# Mutations in a nanobody designed against prefoldin subunit 2

Target, prefoldin subunit 2 from Ditrysia: MSQKASTKNPKAKTSEEIFTGFQALRGEQRQLANKISELEMDLNEHKIVIETLRGVDKTRKCFRMVGGVLVERTVAEVLPELESNCEQLPKALKALEEQLSKKGREINEYIECHDIRLQRVDQPPAEAAPEQPSKSNVLVASG

Starting nanobody (VHH): DVQLQASGGGSVQAGGSLRLSCVASQNISSNGGLGWYRQVPGSQRERVALIALGIILYAGSVEGRFTISRDNAKNSIYLQMNNLKPEDSAVYYCRAYLSGSYWGQGTQVTVSS

Here is the predicted structure of the unmutated complex.
């Protein structure tokens, strides 16, 4: 019974293909959100360290870990590099946030195009509440 | 939120050594910055050591005597304090720089002359 030539439809997608495509889009969304979170932490760390180093004499010694080896540097040598990174990080974040927004619209269009039911009808009516993907801990739990 | 637990304080005579530990309740990203601060009653908290972004910075008063290190597998940072002086007596706090700034509870270090 099951062998079928009917599994090949150049135009129509099976329910399994539609669900797999949806999960791929959600996976990409999670990856973007994770990257944004990483860069936000990186930016915050830069801001704190830059403020710290600006309050220290620029000839003060500090040590840079390079490939597992501590190299002695000065604040004057390190600070400009950190300031440059700090200027670039918001640009990278903005680009990723735009990609995340675009992915969200793509997911919504995918839902409408394939009549995907993601509400209580398709999910167990658990008290885990229908959480917003962008706000929920779903991304954290999958890690 | 991340909780930080500092330990290893105690009393020691001048010239002695102590090793402070700070354990995070959650995995600290390798990009997360960590530091040790100290405070004497009536004074502002002062930075003793910082490890962040592959950079280590010590306060001038402790350079050469204190060493900060981290062990990401144990979610911990350490402060090895050698050749302790009475002026090193303080409450020592660890700090994590993640999406915000988090502080541990302090551990008392007392150095007698």
């Amino acid at each position: 019974m099951s062998q079928k030539a009917s599994t090949k439809n150049p135009k129509a997608k099976t329910s399994e293909e539609i669900f797999t495509g949806f999960q791929a889009l959600r996976g990409e969304q999670r990856q973007l959100a994770n990257k944004i979170s990483e860069l936000e932490m990186d930016l915050n760390e830069h801001k704190i360290v830059i403020e710290t180093l600006r309050g220290v004499d620029k000839t003060r010694k500090c040590f840079r870990m390079v490939g597992g080896v501590l190299v002695e540097r000065t604040v004057a040598e390190v600070l400009p590099e950190l300031e440059s990174n700090c200027e670039q990080l918001p640009k990278a974040l903005k680009a990723l946030e735009e990609q995340l927004s675009k992915k969200g619209r793509e997911i919504n269009e995918y839902i409408e195009c394939h009549d995907i039911r993601l509400q209580r009808v398709d999910q167990p009516p658990a008290e885990a509440a229908p959480e917003q993907p962008s706000k929920s801990n779903v991304l954290v739990a999958s890690g | 939120d991340v909780q930080l637990q500092a330990s290893g304080g105690g009393s020691v005579q001048a010239g002695g050594s102590l090793r402070l530990s700070c354990v995070a309740s959650q995995n600290i990203s390798s990009n997360g910055g960590l530091g040790w601060y100290r405070q004497v009653p009536g004074s502002q908290r002062e930075r003793v050591a910082l490890i962040a972004l592959g950079i280590i910075l010590y306060a001038g008063s402790v350079e050469g005597r204190f060493t900060i290190s981290r062990d990401n597998a144990k979610n911990s940072i350490y402060l090895q304090m050698n050749n302790l002086k009475p002026e090193d007596s303080a409450v020592y706090y660890c700090r994590a720089y993640l999406s915000g700034s988090y502080w541990g509870q302090g551990t008392q270090v007392t150095v007698s002359s």

The site combined helices and strands of the target. In the binder's CDR2, Gly54 and Ile56 formed backbone hydrogen bonds with target Met65 and Phe63, while Leu53, Ile55, Leu57 and Tyr58 covered a largely hydrophobic surface. Binder framework Glu63 made a salt bridge with target Lys61, and CDR3 Tyr97 rested on target Ile48.

Residues are numbered sequentially along each chain, not by an antibody scheme. Each round mutated the working design, the best binder up to that point. All structures and outcomes here are computed predictions, plausible but not verified by measurement.

## CDR2 at the target strand

Round 1 introduced L50I/G54Y, which was predicted to be harmful. Binder Leu50 had grazed target Thr52 and Gly54 had paired with the backbone of target Met65, but the mutant could not be placed reliably. A tyrosine may have crowded the strand pairing, although neither mutation was tested alone.

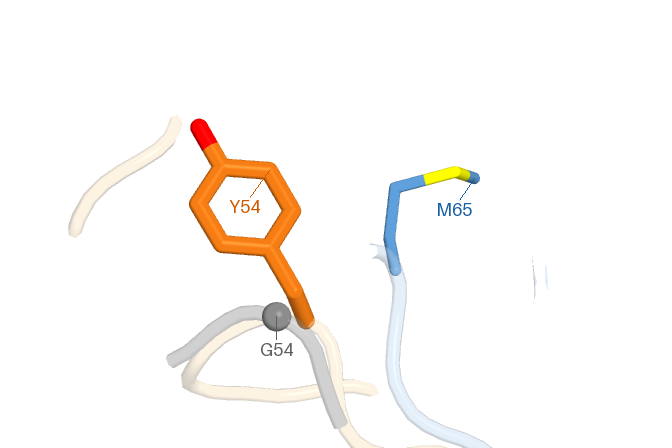
G54Y beside target Met65, with the old residue in gray, the new side chain in orange and the target in blue. Only one of the repeated predictions is pictured each time, with dashes for its possible hydrogen bonds; a bond that most other predictions lack is treated as absent in the text.

## CDR1 and CDR3 along the target helix

In round 2, S29Q/Y97E was predicted to be harmless but offered no gain and was not kept. Binder position 29 made no stable contact as either residue, and Glu97 lay against target Ile48 as Tyr97 had. That contact apparently did not require an aromatic ring.

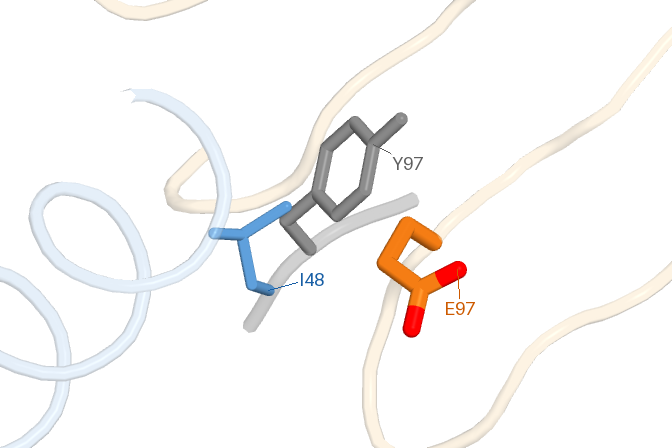
Y97E beside target Ile48.

Y97M/S99Y came out ahead in the prediction in round 3 and entered the working design. Binder Met97 kept the contact with target Ile48, while Tyr99 brushed target Met41 where serine had had no steady partner. Binder Tyr58 also gained a backbone hydrogen bond to target Arg60. A flexible, nonpolar methionine and a longer-reaching tyrosine may both have suited these hydrophobic helix residues, but their effects were not separated.

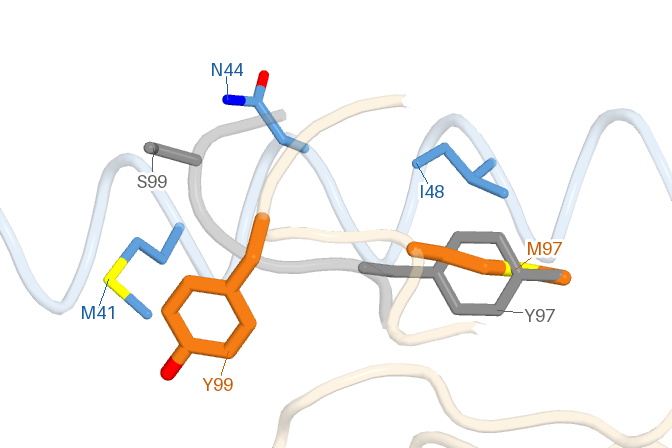
Y97M/S99Y with target Met41, Asn44 and Ile48.

Round 4 tested G33P, which was expected to help and was carried forward. Binder Gly33 had made a backbone hydrogen bond to target Glu45, whereas proline packed against both Glu45 and Ile48. Proline has no amide hydrogen to donate, so its added surface, and perhaps a stiffer CDR1, probably outweighed the lost bond.

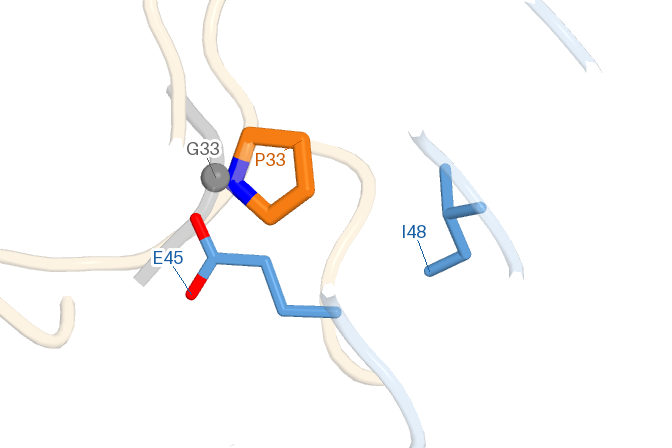
G33P with target Glu45 and Ile48.

## CDR2 side chains and the neighbouring loop

The round 5 pair, G32A/L53I, came out behind in the prediction. Binder Ala32 formed a backbone hydrogen bond to target Glu45, which glycine had only grazed. Binder Ile53 kept target His46 and Val49 and reached Leu82, but lost leucine's packing and backbone bond with Glu45. Elsewhere, binder Arg47 and Ile56 gained packing, while Ile55 left target Cys62. These mixed changes did not single out either mutation.

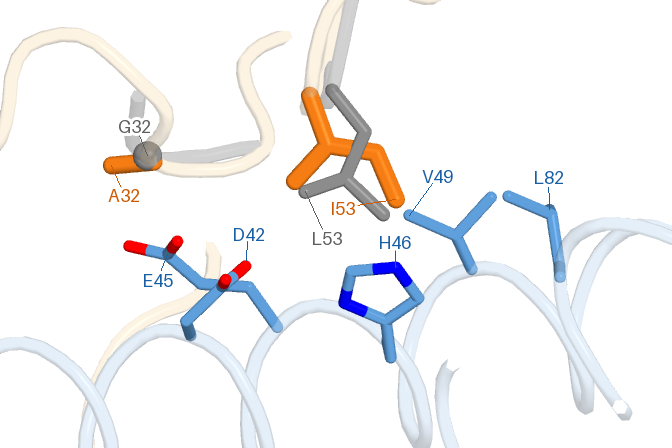
G32A/L53I with target Glu45, His46, Val49 and Leu82.

In round 6, L57Y/A59I was predicted to be very harmful. Binder Tyr57 retained leucine's contact with target Cys62 and added Val56, and position 59 still only skimmed target Arg60. Between them, binder Tyr58 lost its backbone bond to Arg60, suggesting that the larger side chains had displaced this stretch of CDR2.

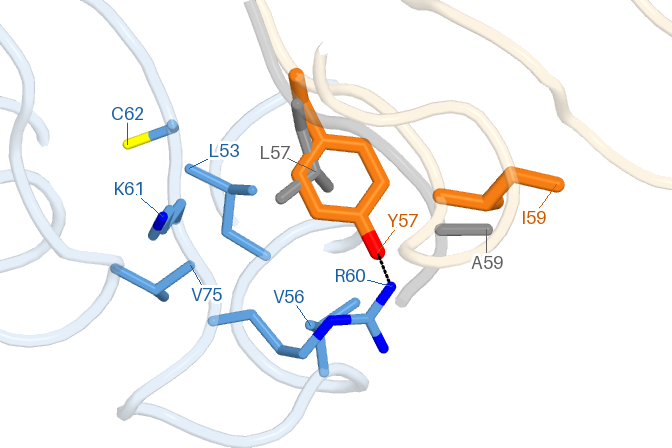
L57Y/A59I with target Val56, Arg60 and Cys62.

Round 7 tried L57Y/A59V, which also came out far behind in the prediction. Binder Tyr57 lay on target Leu53 and Val56 instead of Cys62, and Val59 hardly met target Arg60. The backbone bonds from binder Leu53 to target Glu45 and from binder Tyr58 to target Arg60 both disappeared. The tyrosine shared with round 6 was a plausible cause, though both rounds also put a branched residue at position 59.

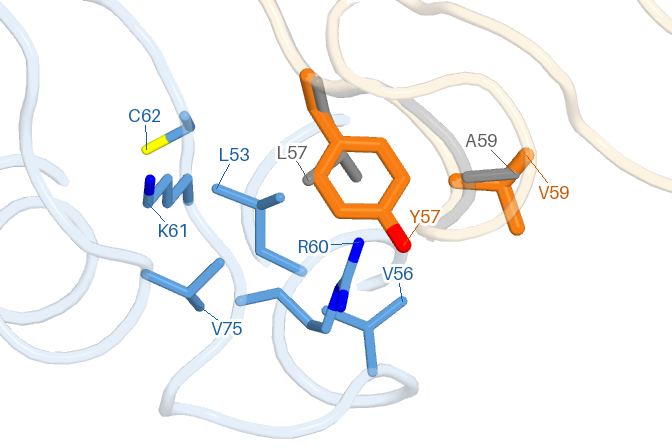
L57Y/A59V with target Leu53, Val56, Arg60 and Cys62.

## Around target Glu45

G32N/Y99F, in round 8, was expected to hurt badly. Binder Asn32 lost glycine's light contact with target Glu45, while Phe99 sat on target Met41 as Tyr99 did in the working design. Binder Arg47 and Leu57 gained packing on target Thr52 and Leu53, respectively. The contacts did not explain so large a decline.

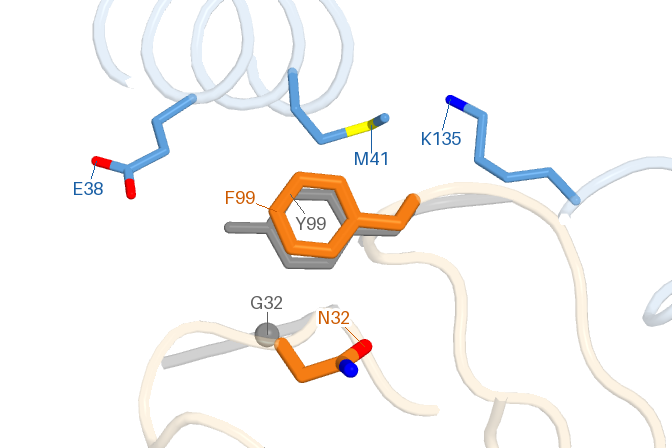
G32N/Y99F with target Glu38, Met41 and Lys135, the old binder superimposed on the new pose.

Round 9 isolated G32A, and it was predicted to be harmful. Alanine touched target Glu45 as lightly as glycine had, but binder Leu53 lost its backbone bond to that residue. New contacts from binder Arg47 to target Thr52 and from binder Tyr99 to the backbone of target Met41 did not compensate. Together with rounds 5 and 8, this suggested that the loop needed glycine's small size or backbone freedom.

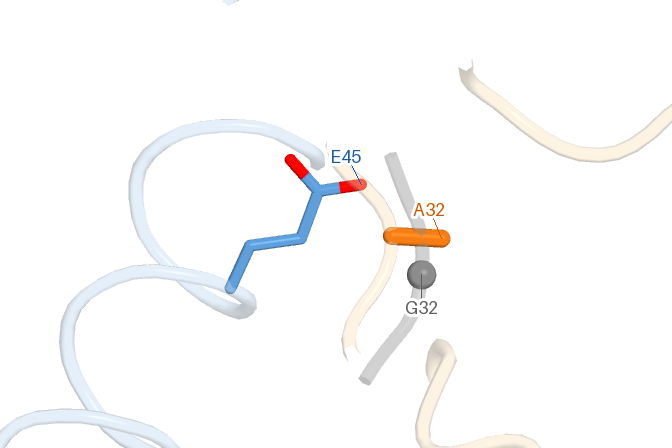
G32A beside target Glu45.

In round 10, N31D came out far behind in the prediction. Both residues made only marginal contact with target Glu45, and binder Leu53 again lost its backbone bond there. Aspartate is close to asparagine in shape but negatively charged, so repulsion from the glutamate was a likely explanation.

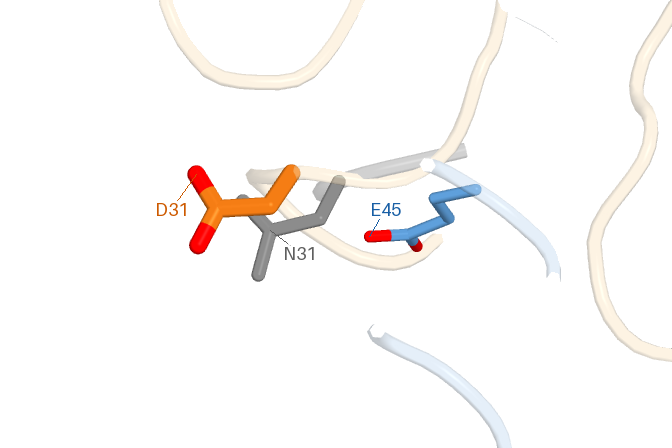
N31D beside target Glu45.

Round 11 combined P33S/L53F and was predicted to be strongly harmful. Binder Pro33 had packed on target Glu45 and Ile48, whereas serine only brushed Glu45 and Val49. Binder Phe53 kept leucine's packing and reached target Leu82 but lacked the backbone bond to Glu45, and binder Ala52 settled on target Val49. Given round 4, removing proline probably contributed, although the bulkier phenylalanine may have too.

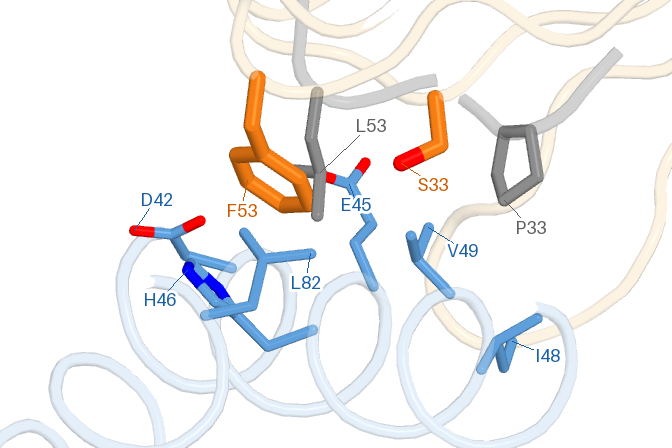
P33S/L53F with target Glu45, His46, Ile48, Val49 and Leu82.

L53I alone came out about level in the prediction in round 12 and was not adopted. Isoleucine preserved the packing on target Glu45, His46 and Val49 and the backbone bond to Glu45, which pointed to G32A as the liability in round 5. Binder Tyr58 lost its bond to target Arg60 at no evident cost, so that loss alone was unlikely to explain rounds 6 and 7.

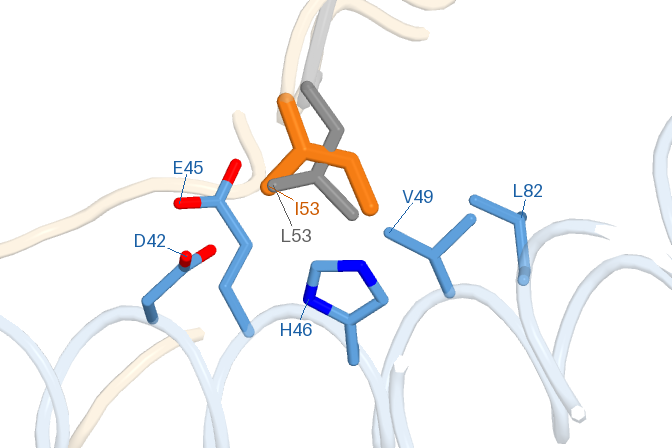
L53I with target Glu45, His46 and Val49.

## The hydrophobic surface under CDR2 and its margins

Round 13 introduced G32D/L57I, which was expected to hurt severely. Binder Gly32 had lain near target Glu45 and Leu57 on target Cys62, but the mutant had no dependable modelled position. Replacing this glycine with an acid near Glu45 would fit the earlier declines, though L57I could not be excluded as a cause.

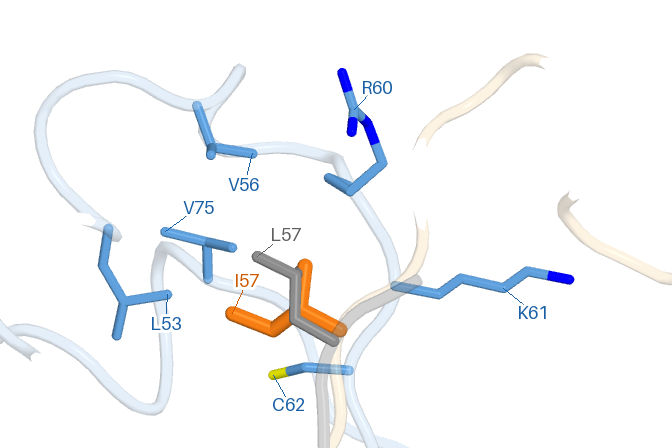
L57I with target Leu53, Val56 and Cys62.

In round 14, I55F/L98F fell far behind in the prediction. Binder Phe55 kept isoleucine's contacts with target Cys62, Arg64, Val78 and Leu82 and added target Val49 and Leu53. Binder Phe98 only skimmed the helix, where leucine had packed on target Met41 and made a backbone bond to Asn44. Binder Ser29 and Tyr99 gained hydrogen bonds, but Pro33 left target Ile48 and binder Leu53 lost its bond to target Glu45. One or both rings may have been too bulky for the loops to seat together.

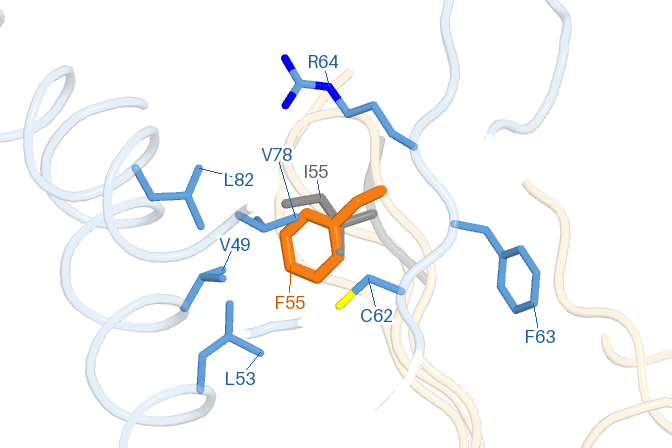
I55F with target Val49, Leu53, Cys62, Arg64, Val78 and Leu82.

L34M/A52G was predicted to be helpful in round 15 and joined the working design. Binder position 34 had no stable target contact before or after, and Gly52 grazed target Val49 but no longer Glu45. The gains lay elsewhere: binder Ser29 hydrogen-bonded to target Glu45, Pro33 reached target Val49 and Arg47 met target Thr52. Removing a methyl group or repacking within the binder may have let the loops settle closer. Binder Leu53 lost its backbone bond to Glu45, which therefore appeared dispensable.

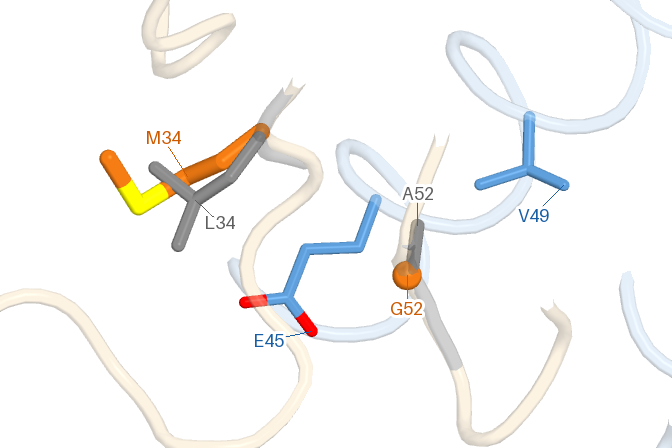
L34M/A52G with target Glu45 and Val49.

Round 16 retested L53I on this background, where it was predicted to be harmless but no improvement, and leucine stayed. Isoleucine kept target Glu45, His46 and Val49 and added Leu82, while binder Ile55 exchanged target Leu82 for Val49 and Arg64. The two side chains seemed simply to share the surface differently.

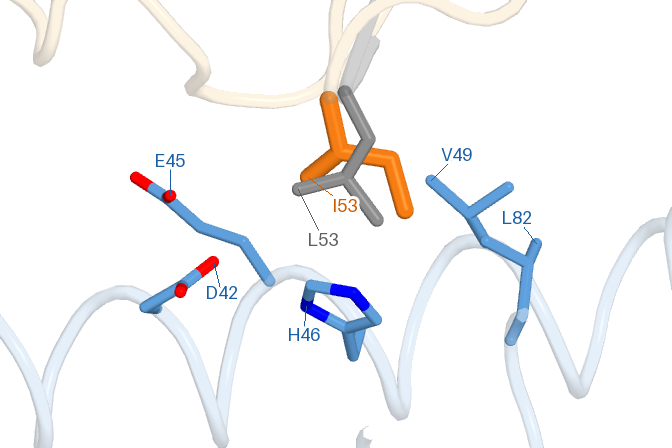
L53I with target Glu45, His46, Val49 and Leu82.

## The whole interface

The best design, from round 15, carried G33P/L34M/A52G/Y97M/S99Y: DVQLQASGGGSVQAGGSLRLSCVASQNISSNGPMGWYRQVPGSQRERVALIGLGIILYAGSVEGRFTISRDNAKNSIYLQMNNLKPEDSAVYYCRAMLYGSYWGQGTQVTVSS

It came out far ahead of the starting nanobody in the prediction, with a confidently modelled interface.

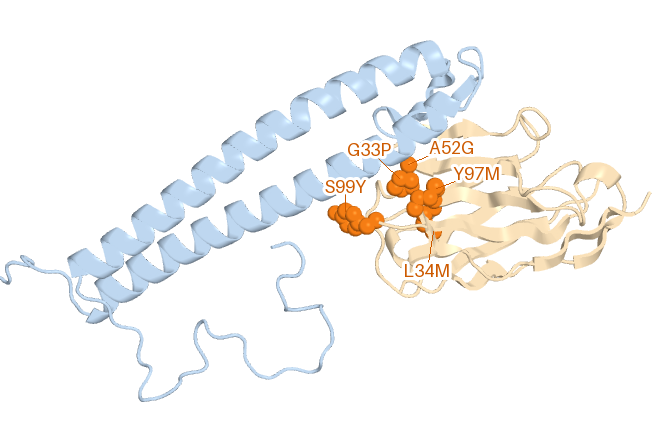
The final complex, with the target in pale blue, the binder in pale orange and the side chains that differ from the start as orange spheres.

The predictions favored a binder whose CDR2 paired with the target strand through Gly54 and Ile56, supported by Tyr58 on target Phe63 and Glu63 opposite target Lys61. Medium aliphatic side chains suited binder positions 53, 55 and 57, with leucine or isoleucine equally acceptable at 53. Along the target helix, the favored binder residues were Gly32, Pro33 and a neutral Asn31, with Met97 and Tyr99 flanking Leu98. Met34 with Gly52 was favored as a pair, apparently through its effect on neighbouring contacts.

The predictions disfavored replacing Gly32 or adding negative charge to CDR1 near target Glu45. Every variant with an aromatic residue at binder position 53, 54, 55, 57 or 98 also fell behind, although each carried a second mutation. Reaching more target residues was not by itself enough to improve a design.